Substitutions in an antibody Fv against a cupin family protein

Target, a quercetin dioxygenase-like cupin family protein from Actinomycetes: MDKKSLTAVARQQLKLAATATSGRSSQTLYGGHTHSLRQTVIALTAGQSLAEHENPGEATLQVLTGTLTVISGVNEWKGSPGDLLVVPAARHSVKAIDDVVFLLTVAK

Starting Fv, with heavy (H:) and light (L:) chains each numbered sequentially: VH: QVQLVQSGAEVKKPGSSVKVSCKASGGTLKGYYVHWVRQAPGQGLEWMGEIDTTYGVVDYNQRFKGRVTITADESTSTAYMELSSLRSEDTAVYYCARDYDPDIGGVMGIWGQGTLVTVSS VL: DIVMTQTPLSLSVTPGQPASISCRSSQSLLAINGKTYVHWYLQKPGQSPQLLIYEASNRYSGVPDRFSGSGSGTDFTLKISRVEAEDVGVYYCMQSVEWPFTFGQGTKLEIK

This is the structural model for those sequences.
Amino acid sequence: MDKKSLTAVARQQLKLAATATSGRSSQTLYGGHTHSLRQTVIALTAGQSLAEHENPGEATLQVLTGTLTVISGVNEWKGSPGDLLVVPAARHSVKAIDDVVFLLTVAK
Amino acid sequence: QVQLVQSGAEVKKPGSSVKVSCKASGGTLKGYYVHWVRQAPGQGLEWMGEIDTTYGVVDYNQRFKGRVTITADESTSTAYMELSSLRSEDTAVYYCARDYDPDIGGVMGIWGQGTLVTVSS
Amino acid sequence: DIVMTQTPLSLSVTPGQPASISCRSSQSLLAINGKTYVHWYLQKPGQSPQLLIYEASNRYSGVPDRFSGSGSGTDFTLKISRVEAEDVGVYYCMQSVEWPFTFGQGTKLEIK
Repeated sequence: MDKKSLTAVARQQLKLAATATSGRSSQTLYGGHTHSLRQTVIALTAGQSLAEHENPGEATLQVLTGTLTVISGVNEWKGSPGDLLVVPAARHSVKAIDDVVFLLTVAK
Repeated sequence: QVQLVQSGAEVKKPGSSVKVSCKASGGTLKGYYVHWVRQAPGQGLEWMGEIDTTYGVVDYNQRFKGRVTITADESTSTAYMELSSLRSEDTAVYYCARDYDPDIGGVMGIWGQGTLVTVSS
Repeated sequence: DIVMTQTPLSLSVTPGQPASISCRSSQSLLAINGKTYVHWYLQKPGQSPQLLIYEASNRYSGVPDRFSGSGSGTDFTLKISRVEAEDVGVYYCMQSVEWPFTFGQGTKLEIK
């Protein structure tokens, strides 16, 4: 049985994002092309965002540290640590309100 | 049919960086994985990493983590690979490749023409 | 990292004769979903690699039926039933079971 600490990974990814030119970093903890499920820890420094895209499958976003907003059209959903957001199917973007780390879970 | 068109050859000095572009024409990168593979002169193929263009998630070959950055721009259907702290052994042809089928990952069906990067003092 | 070992590294074949290339992995490539994530590429002189076989045995679109793939577990084979002049180049096997994806060393096929 493999075990990863989300707390430790979140800390590591935030440090990496802070030194990256893009202000972003990520680490896939479970997944690959042989799996239906993918879980990726993503860190964004304040003000950074993930580009707008459509969700082709099912996805959730679990906030580990910091705060973010998910934006789709005129709608907006704020996420704080401990929140789980169901990612909308429609086009959406993710923006860091402050330095944020979240777990993105995707099922195809 | 979709084609991947890469930026032109580059000559770089050790310690510098290079950024190679890979643009899809006649099709899209959206929803597919895009891979970067390099080939040193007279050598085999080495996988560098892949980007999930839906979410911007990148998984790197650990050999290059820390020096390589893979990105994509949805609006221009273009993927990028940037390699920093260049050394002479980074002299290679760099290929981008897109998965054949978004549901059958890791199967590089569409390849760019390659970009020669030469690192010399 | 999964090591992919190709044999032979070089092959010289008379036109019209068969050719066989072996690829062995350092661990099983059977995925939990029952598929085998081994793929074969051909790099013709001066060209980019091109996909021939995916998932051990499926021919990619446009690939002539003289190319076939087989194998499971750790042992995989690419066969060309009748080699033609256009088949010259370097053949690579590759696994996509786990990161990093890895290629074999390549097998150079020449016409005798």

All structures and binding changes described here were computed predictions, and none was measured.

1. H:Y33W/L:N33S/L:S96R was made on the starting design, the first incumbent. H:Tyr33, in CDR-H1, lay against target His33 and hydrogen-bonded to target Arg38. L:Asn33 (CDR-L1) grazed target Thr34, and L:Ser96 (CDR-L3) grazed target His33 and Thr34. In the presence of these substitutions, predicted binding appeared greatly diminished, and they were dropped. The variant could not be placed reliably on the target. Tryptophan lacks the tyrosine hydroxyl, and either it or the long arginine may have crowded target His33.

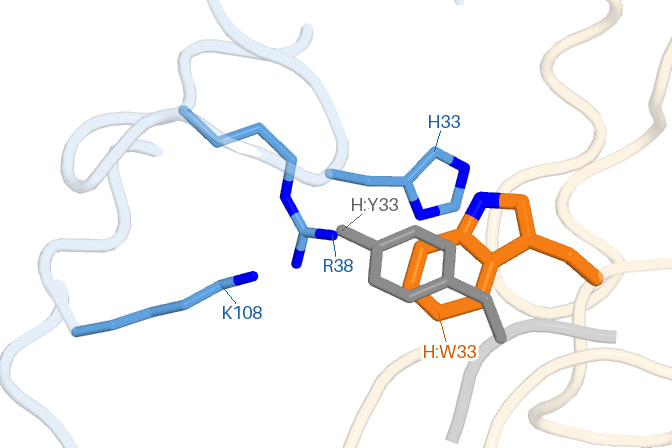
H:Y33W near target His33, Arg38 and Lys108, with the old side chain in gray, the new one in orange and target residues in blue. Here and below, any dashes link polar atoms that lie close in one sampled model; some don't hold up in repeat predictions, and the text doesn't count them.

2. H:I104L changed a CDR-H3 residue that had no steady contact with the target. With this substitution, the binder was predicted to hold the target about as firmly, and the incumbent stayed. Leucine found no steady partner either, as might be expected of a conservative exchange outside the contact surface. Elsewhere, H:Tyr55 lost its packing against target His53 at no evident cost.

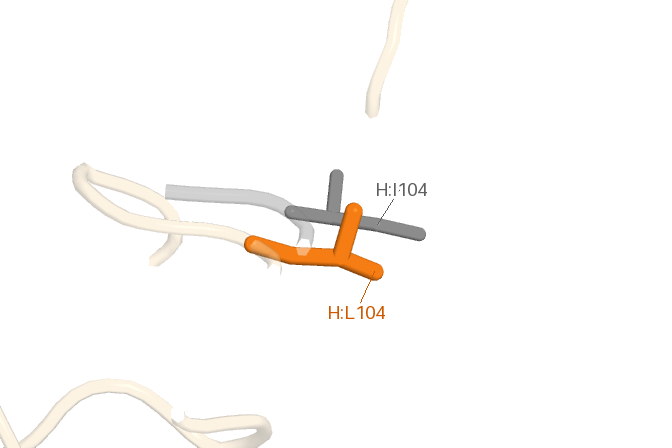
H:I104L, with no target residue close enough to be drawn.

3. H:K30N/H:G105N replaced H:Lys30 (CDR-H1), which sat near the like charge of target Arg91, and H:Gly105 (CDR-H3), which brushed target His33. Swapping in the pair left a weaker predicted binder, so neither was kept. No dependable model of the complex emerged. Removing a repulsion would ordinarily help, so one possibility is that CDR-H3 needed the small size or flexibility of glycine, although the two effects were not separated.

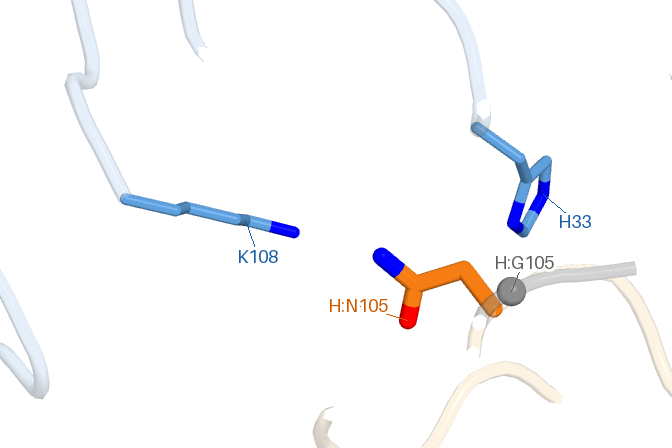
H:G105N with target His33 and Lys108.

4. H:D52M/H:Y55V/H:D59N altered CDR-H2. H:Asp52 formed a salt bridge with target Arg38, and H:Asp59 hydrogen-bonded to target Thr28. H:Tyr55 rested against target His53, Leu104 and Val106 and hydrogen-bonded to target Asn55. When these substitutions were introduced, the computed verdict for binding was severe impairment, and the incumbent stood. The bound arrangement was too uncertain to read. Methionine cannot form a salt bridge and valine has far less reach than tyrosine, so both losses plausibly contributed.

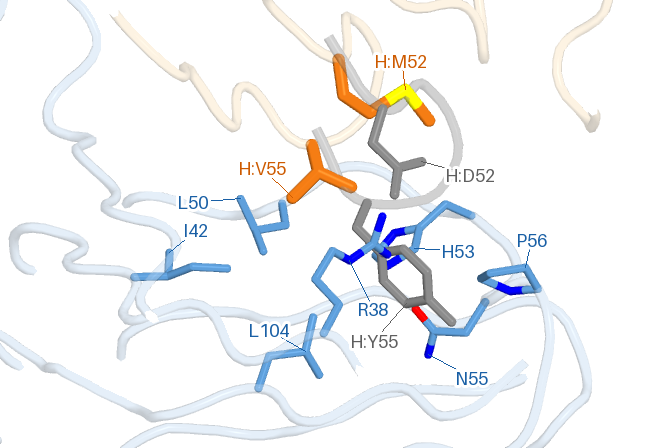
H:D52M/H:Y55V among target residues including Arg38, His53, Asn55 and Leu104.

5. H:K30Q/H:Y55V/L:N33H changed the lysine near target Arg91, the tyrosine against target His53, Leu104 and Val106, and the asparagine at the edge of target Thr34. Predicted affinity was diminished versus the incumbent, and the variant was set aside. It too lacked a trustworthy pose. The recurrence of H:Y55V suggested that this largely hydrophobic patch needed a bigger side chain, though valine was never tried alone.

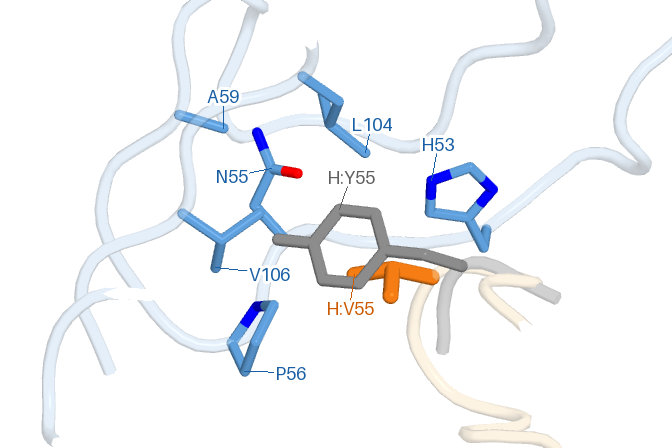
H:Y55V with target His53, Asn55, Pro56, Ala59, Leu104 and Val106.

6. L:F101I replaced a CDR-L3 phenylalanine that packed against target His33. In its presence, modelled binding appeared essentially unaffected, and the incumbent kept its phenylalanine. Isoleucine only skimmed the histidine. The ring contact therefore seemed dispensable, perhaps because H:Tyr33, H:Glu50 and L:Tyr37 also surrounded that target residue.

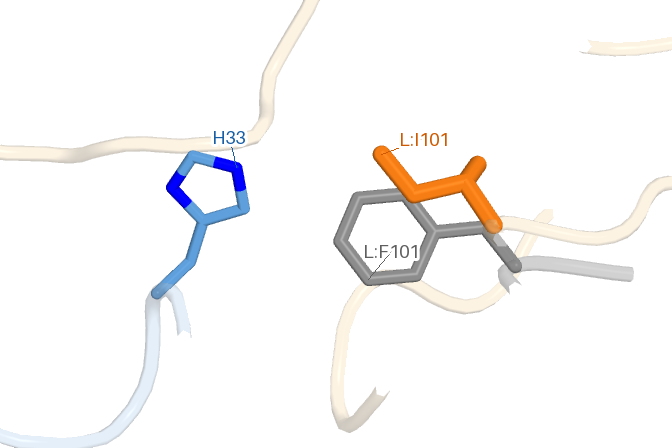
L:F101I beside target His33.

7. H:V57N/L:A31L/L:N33H involved H:Val57 (CDR-H2), which leaned on target Thr40, and two CDR-L1 residues at target Thr34, where L:Ala31 packed and L:Asn33 made only glancing contact. With these substitutions, the binder was expected to hold the target far less firmly, and none was carried forward. Its position on the target was unresolved. A polar asparagine may have suited the valine's site poorly, or leucine may have been too bulky for the alanine's. A cost from L:N33H, shared with variant 5, was also possible.

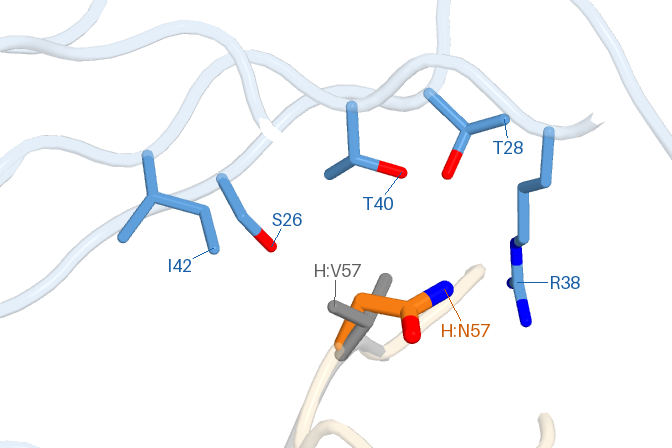
H:V57N, laid onto the earlier design's pose, with target Ser26, Thr28, Arg38, Thr40 and Ile42.

8. H:V58N/H:G106L/L:V97S spanned three loops. H:Val58 (CDR-H2) lightly touched target Ser26, the backbone of H:Gly106 (CDR-H3) hydrogen-bonded to target His33, and L:Val97 (CDR-L3) just reached target Thr34. Swapping in the set left a binder predicted to be weaker, and the incumbent remained. No new contacts could be assigned with confidence. As in variant 3, a CDR-H3 glycine beside target His33 had gained a side chain, which might have distorted the loop, but either valine substitution could also have mattered.

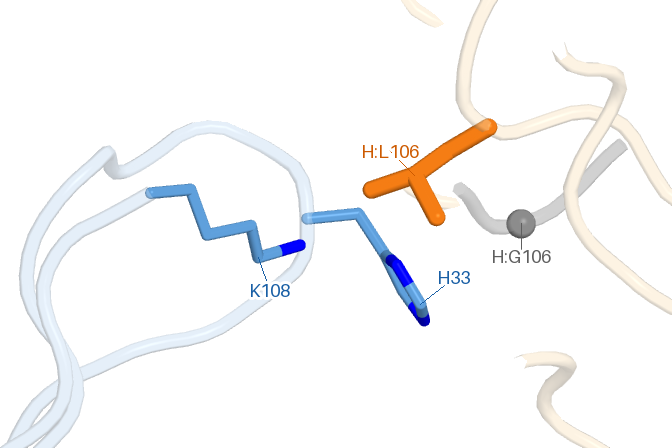
H:G106L, laid onto the earlier design's pose, with target His33 and Lys108.

9. H:Y55W/L:V38L exchanged the CDR-H2 tyrosine that contacted target His53, Asn55, Leu104 and Val106, along with a CDR-L1 valine that had no lasting target contact. Predicted affinity improved over the incumbent, and this variant took its place. H:Trp55 gave up the hydrogen bond to target Asn55, but kept the tyrosine's packing partners and extended to target Leu50, Ala59 and Val87. H:Thr54 also gained packing against target His53, while L:Leu38 made no steady contact. The larger indole probably filled the hydrophobic pocket more completely, although an indirect contribution from L:V38L could not be excluded.

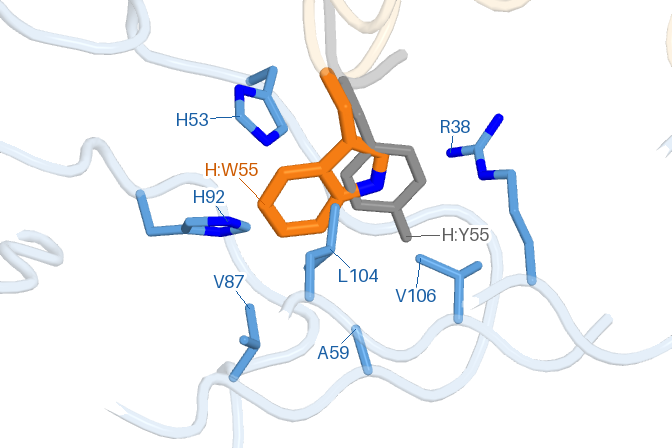
H:Y55W among target residues including His53, Ala59, Val87, Leu104 and Val106.

10. L:V97F changed the CDR-L3 valine that only just reached target Thr34. When it was introduced, the computed verdict for binding was improvement, and it joined H:Y55W/L:V38L in the incumbent. L:Phe97 packed against target Thr34. As the only substitution, it could be credited with the gain, most likely because the longer side chain turned a marginal contact into a substantial one.

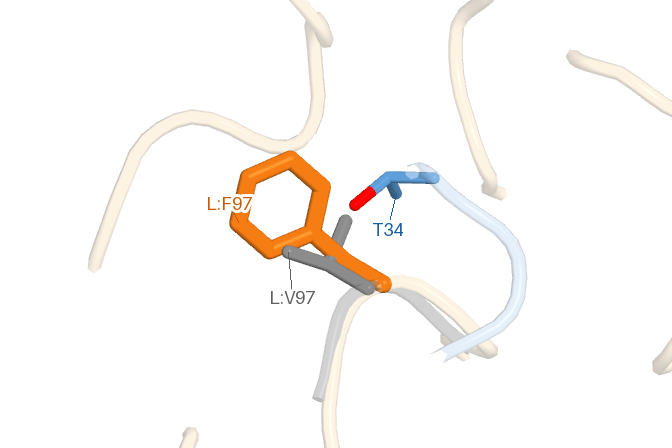
L:V97F beside target Thr34.

11. H:T54Q/H:W55L altered neighbours in CDR-H2. H:Thr54 made a backbone hydrogen bond to target His53 and lay against target Pro56, while H:Trp55 contacted target His53, Ala59, Val87, Leu104 and Val106. In the presence of the pair, predicted binding appeared diminished, and it was not adopted. H:Gln54 hydrogen-bonded to the backbone of target Glu54 and Asn55 and packed against target Glu54 and Pro56, but H:Leu55 merely brushed the pocket. At target Arg38, H:Asp59 gained a salt bridge and H:Asp52 lost its packing. The new polar contacts apparently could not make up for the loss of the well-packed indole.

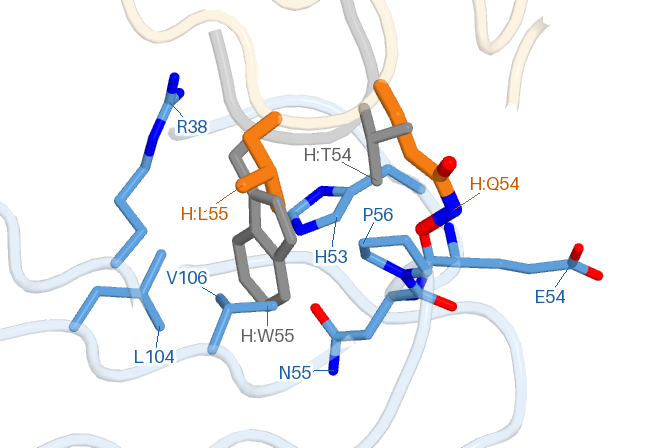
H:T54Q/H:W55L with target Arg38, His53, Glu54, Asn55, Pro56, Leu104 and Val106.

12. H:V57T/L:Y37D/L:F101Q replaced H:Val57 at target Thr40, L:Phe101 at target His33, and L:Tyr37 (CDR-L1), which lay against target His33 and Thr34 and hydrogen-bonded to that histidine's backbone. With these substitutions, the binder was predicted to hold the target much less firmly, and the incumbent was unchanged. No credible bound pose was obtained. Stripping two aromatic rings from around target His33 was a likely cause. Since variant 6 had tolerated losing the L:Phe101 ring, L:Y37D was a natural suspect, but the polar replacements at the other two positions were untested alone.

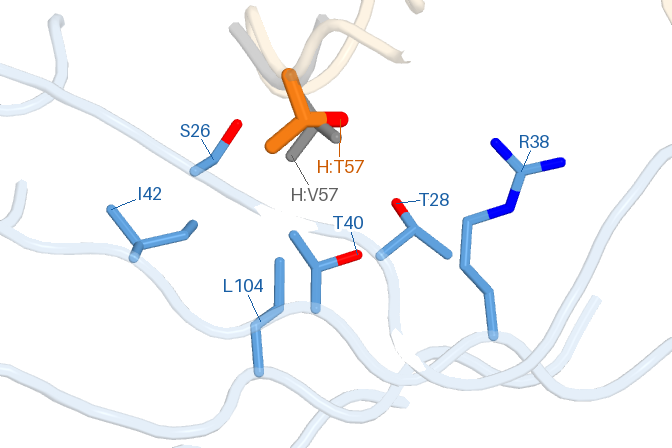
H:V57T with target Ser26, Thr28, Arg38, Thr40, Ile42 and Leu104.

13. H:Y33F/H:T54V/H:D59F made three heavy-chain positions less polar. H:Tyr33 met target His33 and hydrogen-bonded to target Arg38, H:Thr54 contacted target His53 and Pro56, and H:Asp59 hydrogen-bonded to target Thr28. Swapping these in left a weaker modelled binder, which was discarded. H:Phe33 still met target His33 but lost the bond to the arginine. H:Val54 kept the backbone bond to target His53 and packed there, while H:Phe59 lay against target Thr28 and Arg38 without a hydrogen bond. H:Trp55 also lost its packing with target Ala59. Nonpolar contact seemed a poor replacement for polar partners around target Arg38 and Thr28.

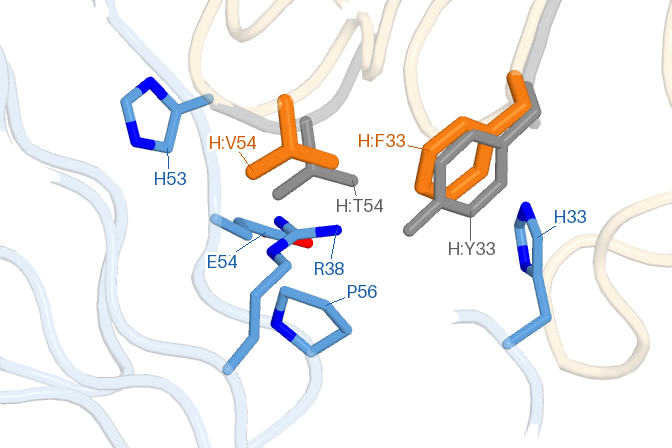
H:Y33F/H:T54V with target His33, Arg38, His53, Glu54 and Pro56.

14. H:G56E/H:Y100A/H:I104L changed one CDR-H2 residue and two in CDR-H3, none of which touched the target consistently. Predicted affinity improved over the incumbent, and all three were carried forward. H:Glu56 formed a salt bridge with target Arg24, whereas H:Ala100 and H:Leu104 remained without steady partners. The new charge pair was the most plausible explanation, especially as H:I104L alone had made little difference in variant 2. An effect of H:Y100A on loop shape remained possible.

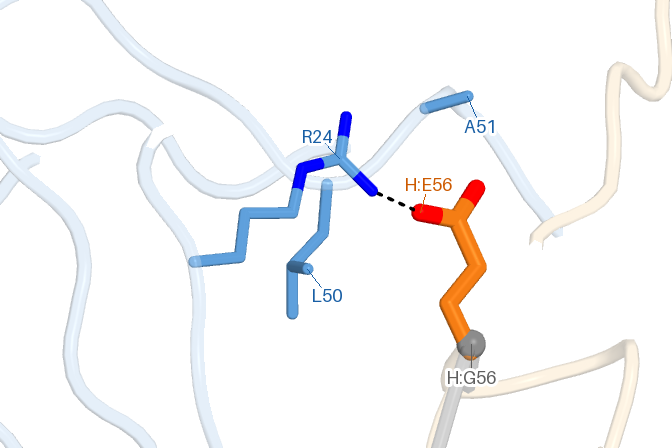
H:G56E with target Arg24, Leu50 and Ala51.

The best design overall was variant 14, which carried H:Y55W/H:G56E/H:Y100A/H:I104L/L:V38L/L:V97F. Its predicted binding was far better than that of the starting design, and its interface was modelled with moderate confidence.

Final Fv: VH: QVQLVQSGAEVKKPGSSVKVSCKASGGTLKGYYVHWVRQAPGQGLEWMGEIDTTWEVVDYNQRFKGRVTITADESTSTAYMELSSLRSEDTAVYYCARDADPDLGGVMGIWGQGTLVTVSS VL: DIVMTQTPLSLSVTPGQPASISCRSSQSLLAINGKTYLHWYLQKPGQSPQLLIYEASNRYSGVPDRFSGSGSGTDFTLKISRVEAEDVGVYYCMQSFEWPFTFGQGTKLEIK

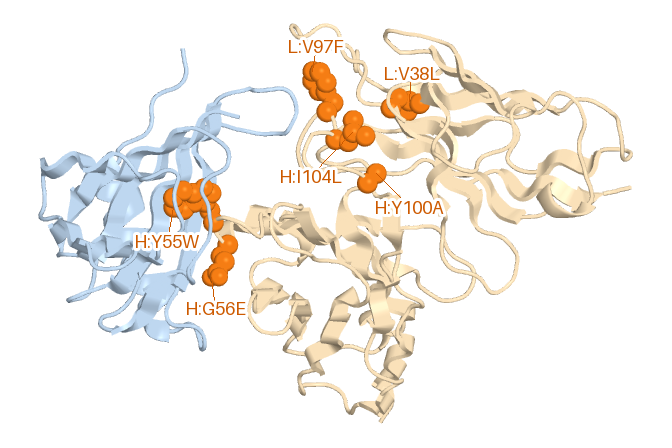
The whole final complex, with the target in pale blue, the binder in pale orange and side chains that differ from the start as orange spheres.

Taken together, the predictions favored a large aromatic side chain at H:55, with tryptophan the best of those tried, in the pocket formed by target His53, Ala59, Val87, Leu104 and Val106. Nearby they favored polar partners: H:Asp52 and the H:Tyr33 hydroxyl for target Arg38, H:Asp59 for target Thr28, and probably an acidic residue at H:56 for target Arg24. H:Thr54 and H:Val57 added compact packing. The target loop from Gly31 to Thr34 was held mainly by the aromatic rings of H:Tyr33, L:Tyr37, L:Phe97 and L:Trp99, with help from H:Glu50 and L:Ala31, while L:101 accepted either phenylalanine or isoleucine.

The predictions disfavored smaller aliphatic residues at H:55, nonpolar replacements for the partners of target Arg38 and Thr28, polar residues at H:57 or in place of the light-chain rings around target His33, and side chains on H:Gly105 or H:Gly106. Added bulk at H:33, L:31 and L:96 also accompanied large predicted losses. Each of these cautions came from variants with several substitutions, so it applied more surely to the combination than to any single position.